# A nanobody against an ArsR-family regulator

Our target is an ArsR-family transcriptional regulator from Thermovirga, or possibly one domain of it.

Target sequence: MICYNDNKNYERKVEILKAMAHPVRLAILEKLRAGDMCACVIADMFESDRTTVSKHLAILKKAGLVDDIKEGRNIIYHLKMPCILDVMPCIEKVINQERERKCCSSGSE

We start from this nanobody: QVQLQESGGGLVQAGGSLRLSCAASGSISDKDIMGWYRQAPGKQREFVAISYKDYRRSAGSVKGRFTISRDNAKNTVYLQMNSLEPEDTAVYYCNVYKDLPLYWGQGTQVTVSA

Here is the predicted structure of the unmutated complex.
Amino acid sequence: MICYNDNKNYERKVEILKAMAHPVRLAILEKLRAGDMCACVIADMFESDRTTVSKHLAILKKAGLVDDIKEGRNIIYHLKMPCILDVMPCIEKVINQERERKCCSSGSE
Amino acid sequence: QVQLQESGGGLVQAGGSLRLSCAASGSISDKDIMGWYRQAPGKQREFVAISYKDYRRSAGSVKGRFTISRDNAKNTVYLQMNSLEPEDTAVYYCNVYKDLPLYWGQGTQVTVSA
Repeated sequence: MICYNDNKNYERKVEILKAMAHPVRLAILEKLRAGDMCACVIADMFESDRTTVSKHLAILKKAGLVDDIKEGRNIIYHLKMPCILDVMPCIEKVINQERERKCCSSGSE
Repeated sequence: QVQLQESGGGLVQAGGSLRLSCAASGSISDKDIMGWYRQAPGKQREFVAISYKDYRRSAGSVKGRFTISRDNAKNTVYLQMNSLEPEDTAVYYCNVYKDLPLYWGQGTQVTVSA
């Protein structure tokens, strides 16, 4: 057991990152940046059934990344901390640089 | 790449109405997410409304007063703003999310006088 103050909460940081570490869950988070929406709309965007999307939303909610808000019979999902996605442009640069190197390297030898 | 241009803002008295328009430079389809946000001086940008296919939702603070609509043939999204209050004074931004990235307009000022 490790007892330490919250400034170095690596175990909690990893839990949050693990919740994000799935293609569908990353895409859900990015779409929720555009606005709050119900699971049915999210499922339609992925051409996926409601049950599959609801399982992913539950994982994100358990990690504290999304809230659900009840509006009548609908459950509306909200991205709590949009800043969590600020790393994505940096990740995109890494991906783009890999593609450029592969394209140039494979053709130049 | 999509460029967005908002229009229809201006000065209006409390209780009045405005219709904002947002024209996109590229093709817009039903699967694109389009929406409106607003930012009052000294405040964070706040969600106002979203549209995706037939799905439309307005934020609780403007529910019943503001309605989003879209015309994909004109590559345009609208925000009908009724029963305006001084607290609605803000710069209104439209956005569009295609697969990636999220695109924003330059904003249009709405000022509601008492």

The site runs from a helical stretch of the target, Glu30 to Ala34, through a loop, Gly35 to Cys38, to a helix bearing Val41, Asp44 and Met45. Alongside lie the strand residues Glu71 and Ile76. Numbering is sequential along each chain, with no antibody scheme.

Every structure and outcome here is a computational prediction, and none comes from an assay. We compare each mutant with the template, meaning the best design so far.

## 1. Position 55

We change the nanobody's tyrosine 55 to serine, in CDR2, and the mutant scores far below the template. The tyrosine rests against the target's Met37, Cys38 and Val41. With serine, no reliable binding pose emerges, probably because so small a side chain cannot cover that largely nonpolar patch. Tyr55 stays.

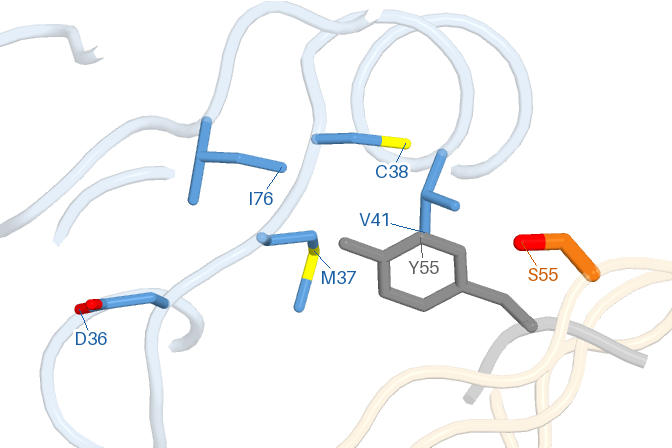
Tyrosine 55 to serine near the target's Met37, Cys38 and Val41, with the old side chain gray, the new one orange and target residues blue. In every panel, a dashed line is a polar contact in that particular model; only those that persist from model to model count as bonds in the text.

## 2. Position 57

Changing arginine 57 to asparagine, also in CDR2, is expected to enhance affinity. Arginine forms a salt bridge with the target's Glu71 and lies against Ile76, whereas asparagine hydrogen-bonds to the backbone of Asp36. Meanwhile, the nanobody's Lys63 takes over the bridge to Glu71, and its Tyr55 gains a hydrogen bond to the target's Cys38 backbone. The shorter side chain seems to let its neighbors settle in. This mutant becomes the template.

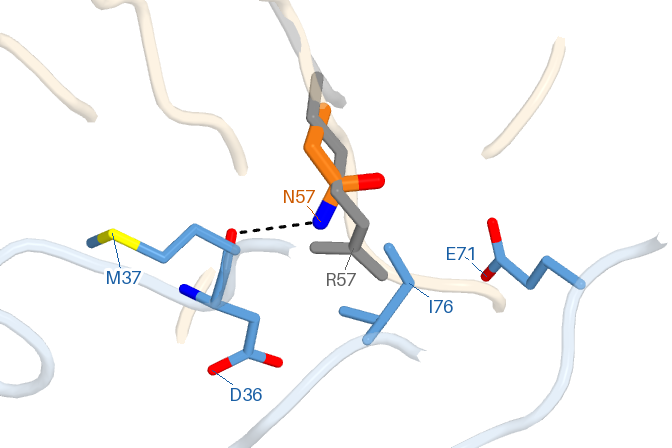
Arginine 57 to asparagine, with the target's Asp36, Glu71 and Ile76.

## 3. Positions 97 and 100

In CDR3, we combine tyrosine 97 to aspartate with leucine 100 to serine. The pair scores above the template. Where the tyrosine simply leans on the target's Lys31, aspartate makes a salt bridge with it. Leu100 lies against the target's Glu30, while serine only grazes Glu30 and Lys31. Polar side chains plausibly suit this charged patch, though we cannot divide the credit. Both substitutions carry forward.

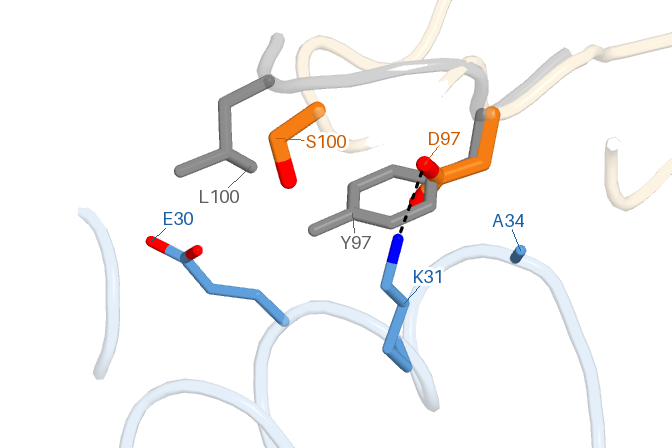
Tyrosine 97 to aspartate and leucine 100 to serine, beside the target's Glu30, Lys31 and Ala34.

## 4. Positions 55 and 102

Next come tyrosine 55 to leucine and, in CDR3, leucine 102 to tyrosine. Together they are expected to reduce affinity sharply. Leucine lacks the ring and hydroxyl that Tyr55 brings to the target's Met37, Cys38 and Val41, and a tyrosine may crowd the spot where Leu102 meets Arg33 and Ala34. The complex cannot be placed with confidence, and either substitution could be responsible. We keep neither.

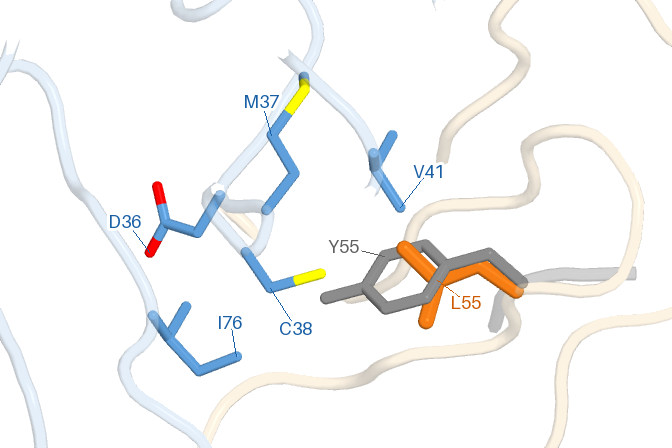
Tyrosine 55 to leucine, overlaid on the template's pose by the target's Met37, Cys38 and Val41.

## 5. Position 100

With serine 100 to threonine, the mutant scores about level with the template. Both residues just brush the target's Glu30 and Lys31, so the extra methyl group apparently has little to do. The nanobody's Ile50 picks up a contact with the target's Ala34, to no clear benefit. Serine stays.

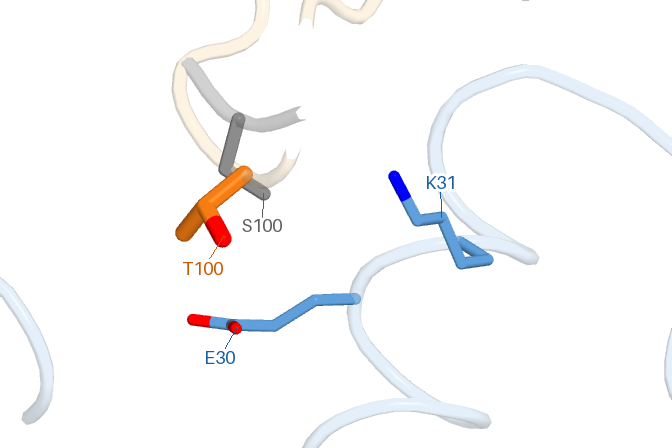
Serine 100 to threonine, near the target's Glu30 and Lys31.

## 6. Position 100

Now we take serine 100 to glutamate, and the mutant scores far below the template. A light, neutral contact gives way to a model with no dependable pose. Repulsion is a likely reason, since the new negative charge would sit near the target's Glu30. The template stands.

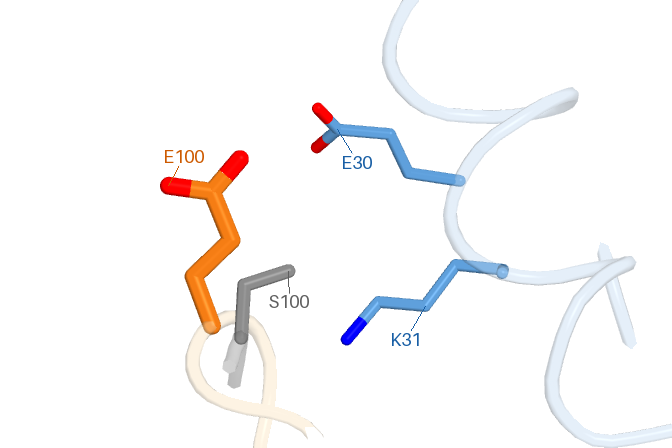
Serine 100 to glutamate, overlaid on the template's pose by the target's Glu30 and Lys31.

## 7. Position 52

Switching tyrosine 52 to lysine in CDR2 is expected to reduce affinity greatly. The tyrosine lies across the target's Val41, Asp44 and Met45 and hydrogen-bonds to Asp44. With lysine, the nanobody docks differently, and the new side chain reaches the target's Met45 backbone and forms a salt bridge with Glu47. These polar links apparently cannot replace the ring's broad contact, so we retain Tyr52.

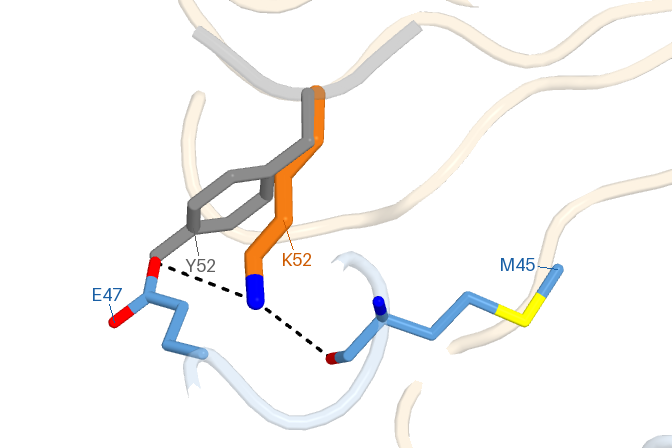
Tyrosine 52 to lysine near the target's Met45 and Glu47, with the template overlaid on the mutant's pose.

## 8. Position 55

The substitution of tyrosine 55 to valine scores far below the template. No convincing pose remains. Valine is nonpolar, but it is short and cannot reproduce the tyrosine's hydrogen bond to the target's Cys38 backbone. Hydrophobicity alone seems insufficient here, and we set the mutant aside.

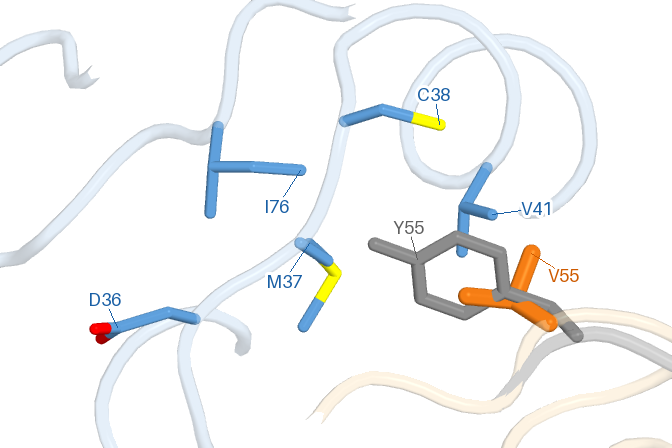
Tyrosine 55 to valine, overlaid on the template's pose by the target's Met37, Cys38 and Val41.

## 9. Positions 57 and 100

Here we pair asparagine 57 to tyrosine with serine 100 to glutamate, and the result scores below the template. Tyr57 gives up the bond to the target's Asp36 backbone, instead contacting Asp36, Ile76 and Glu71, with a hydrogen bond to Glu71. The nanobody's Asp99 gains a salt bridge to the target's Lys31.

Against those gains, Tyr55 loses its bond to the target's Cys38, and Glu100 sits close to the like-charged Glu30, supporting our suspicion of repulsion. More contacts need not mean a better design. Neither substitution is kept.

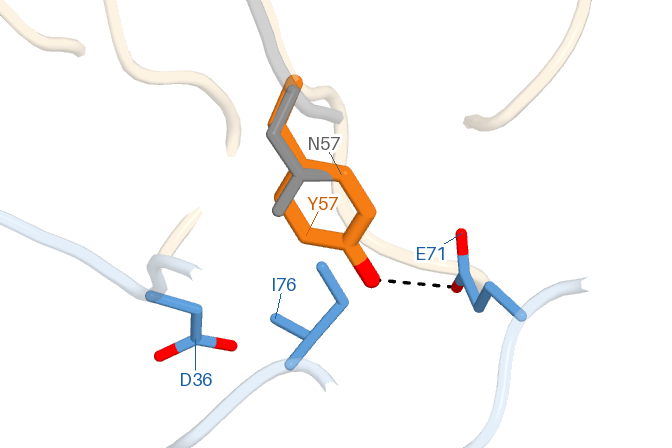
Asparagine 57 to tyrosine, with the target's Asp36, Glu71 and Ile76.

## 10. Positions 95 and 101

Two CDR3 substitutions, asparagine 95 to valine and proline 101 to serine, are together expected to enhance affinity. Asn95 hydrogen-bonds to the target's Ala34 backbone, whereas valine hardly reaches Ala34. Neither residue at 101 makes a lasting target contact. The nanobody's Asp97 now nestles against the target's Lys31, but the contacts do not really explain the gain; loop shape may play a part. This is our new template.

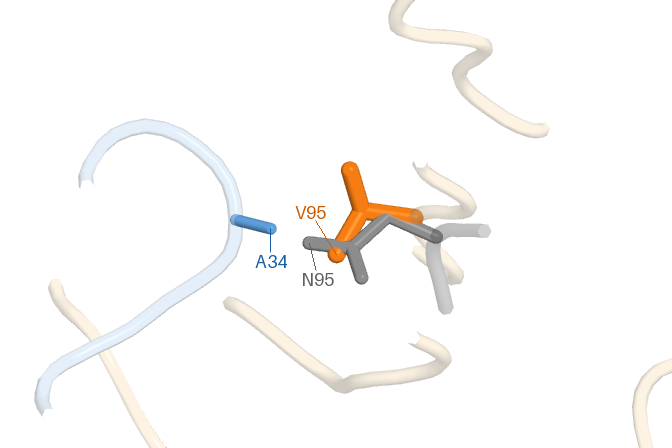
Asparagine 95 to valine, beside the target's Ala34.

## 11. Positions 55 and 57

We try tyrosine 55 to asparagine together with asparagine 57 to arginine. This mutant scores below the template. Asn55 holds on to the target's Val41 but loses Met37 and Cys38. Arg57 trades the Asp36 backbone bond for its original contacts with Glu71 and Ile76, and the nanobody's Lys63 loses its bridge to Glu71. The two basic residues appear to compete for one partner. Both substitutions may contribute, and both are dropped.

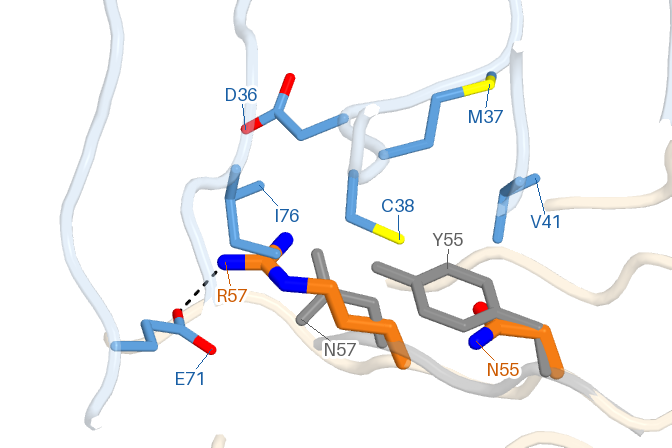
Tyrosine 55 to asparagine and asparagine 57 to arginine, with the target's Asp36, Cys38, Val41 and Glu71.

## 12. Positions 52 and 53

Changing tyrosine 52 to asparagine and lysine 53 to arginine is expected to reduce affinity substantially. In the template, both CDR2 residues grip the target's Asp44, through a hydrogen bond and a salt bridge respectively. The mutant has no trustworthy pose. Arginine preserves the charge, so we might suspect the missing ring, but this pair cannot settle that. We keep the template.

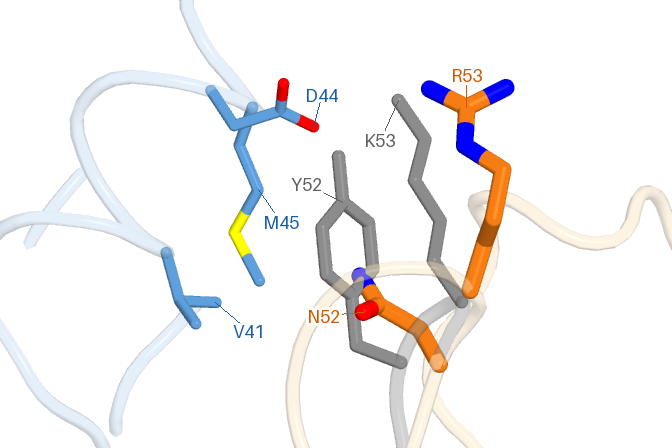
Tyrosine 52 to asparagine and lysine 53 to arginine, overlaid on the template's pose by the target's Val41, Asp44 and Met45.

## 13. Positions 55 and 97

The mutant combining tyrosine 55 to leucine with aspartate 97 to tyrosine scores far below the template. It removes both the ring beside the target's loop and the charge that pairs with its Lys31, leaving the pose unresolved. Earlier designs dock with Tyr97, which suggests that Leu55 is the larger problem. Neither carries forward.

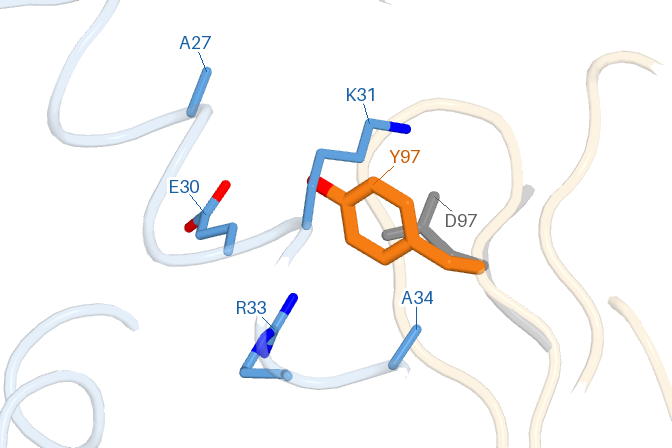
Aspartate 97 to tyrosine, overlaid on the template's pose by the target's Glu30, Lys31 and Ala34.

## 14. Position 52

For tyrosine 52 to arginine, we expect greatly reduced affinity. Arginine could in principle pair with the target's Asp44, yet no credible pose appears. As with lysine, a flexible, charged side chain seems a poor replacement for a ring lying on Val41 and Met45. Tyr52 remains.

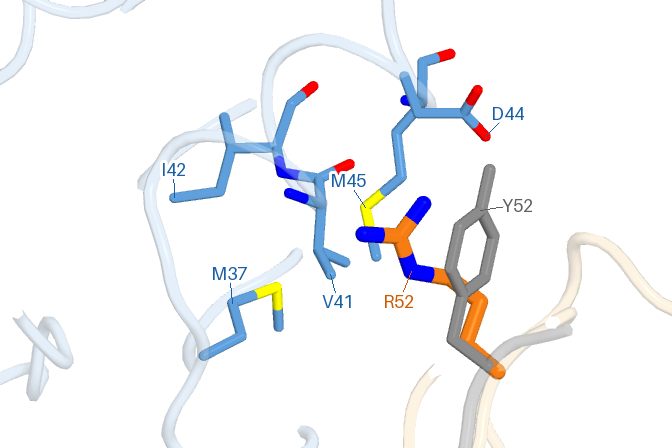
Arginine in place of tyrosine 52, overlaid on the template's pose by the target's Val41, Asp44 and Met45.

## 15. Position 58

Taking serine 58 to alanine in CDR2 leaves the expected affinity essentially unchanged. Either residue makes only glancing contact with the target's Glu71, so the hydroxyl probably contributes little. We stay with serine.

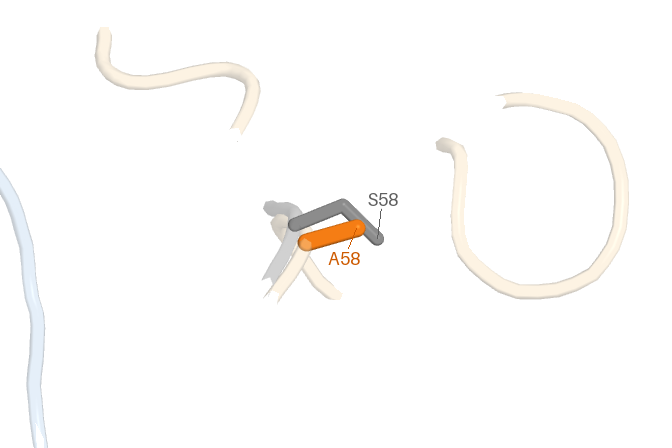
Serine 58 to alanine, with no target residue near enough to be drawn.

## 16. Positions 33 and 100

We combine isoleucine 33 to tryptophan, in CDR1, with serine 100 to glutamate. The mutant scores far below the template. Ile33 fits against the target's Ala34 and Met45, and with both substitutions the pose becomes uncertain. Tryptophan may be too bulky, but Glu100 alone is similarly disruptive in an earlier mutant, so we cannot judge tryptophan separately. The template is unchanged.

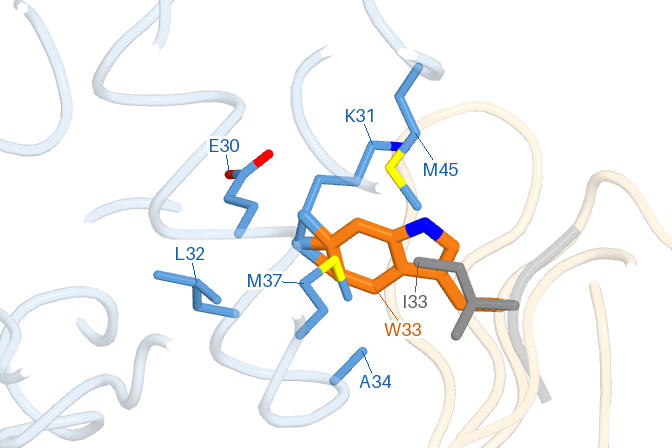
Isoleucine 33 to tryptophan, overlaid on the template's pose by the target's Lys31, Ala34 and Met45.

## What this target wants

The best design is mutant 10, which scores far above the starting nanobody and has a confidently predicted interface. It carries arginine 57 to asparagine, asparagine 95 to valine, tyrosine 97 to aspartate, leucine 100 to serine and proline 101 to serine.

Final sequence: QVQLQESGGGLVQAGGSLRLSCAASGSISDKDIMGWYRQAPGKQREFVAISYKDYRNSAGSVKGRFTISRDNAKNTVYLQMNSLEPEDTAVYYCVVDKDSSLYWGQGTQVTVSA

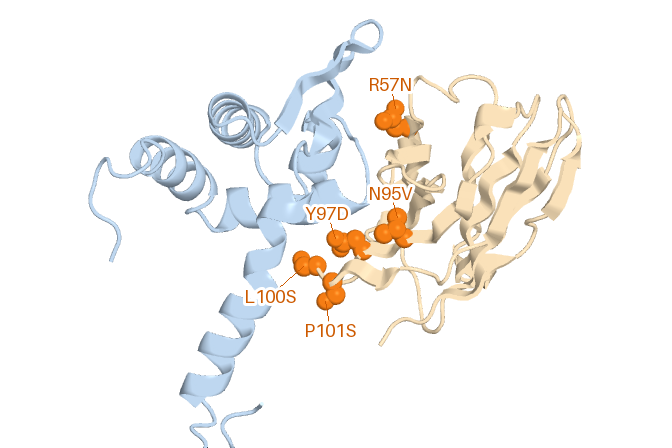
The final complex, with the target pale blue, the nanobody pale orange and the side chains that differ from the start as orange spheres.

The predictions favor two tyrosines in the nanobody's CDR2, each combining broad packing with a hydrogen bond: Tyr52 on the target's Val41, Asp44 and Met45, and Tyr55 on Met37, Cys38 and Val41. They favor a short, polar Asn57 against the target's Asp36 backbone. Around these, the nanobody's Lys53, Lys63 and Asp97 supply opposite charges to the target's Asp44, Glu71 and Lys31, respectively.

The nanobody's Ile33, Tyr37, Phe47, Ile50 and Leu102 provide nonpolar and aromatic cover for the target from Arg33 to Asp36, though none is tested alone. Val95 and Ser101 are favored as a pair, and position 100 suits a small, neutral serine or threonine.

What the predictions discourage is replacing either CDR2 tyrosine, placing an acid at 100 beside the target's Glu30, or using an arginine at 57 that appears to displace Lys63 from its partner.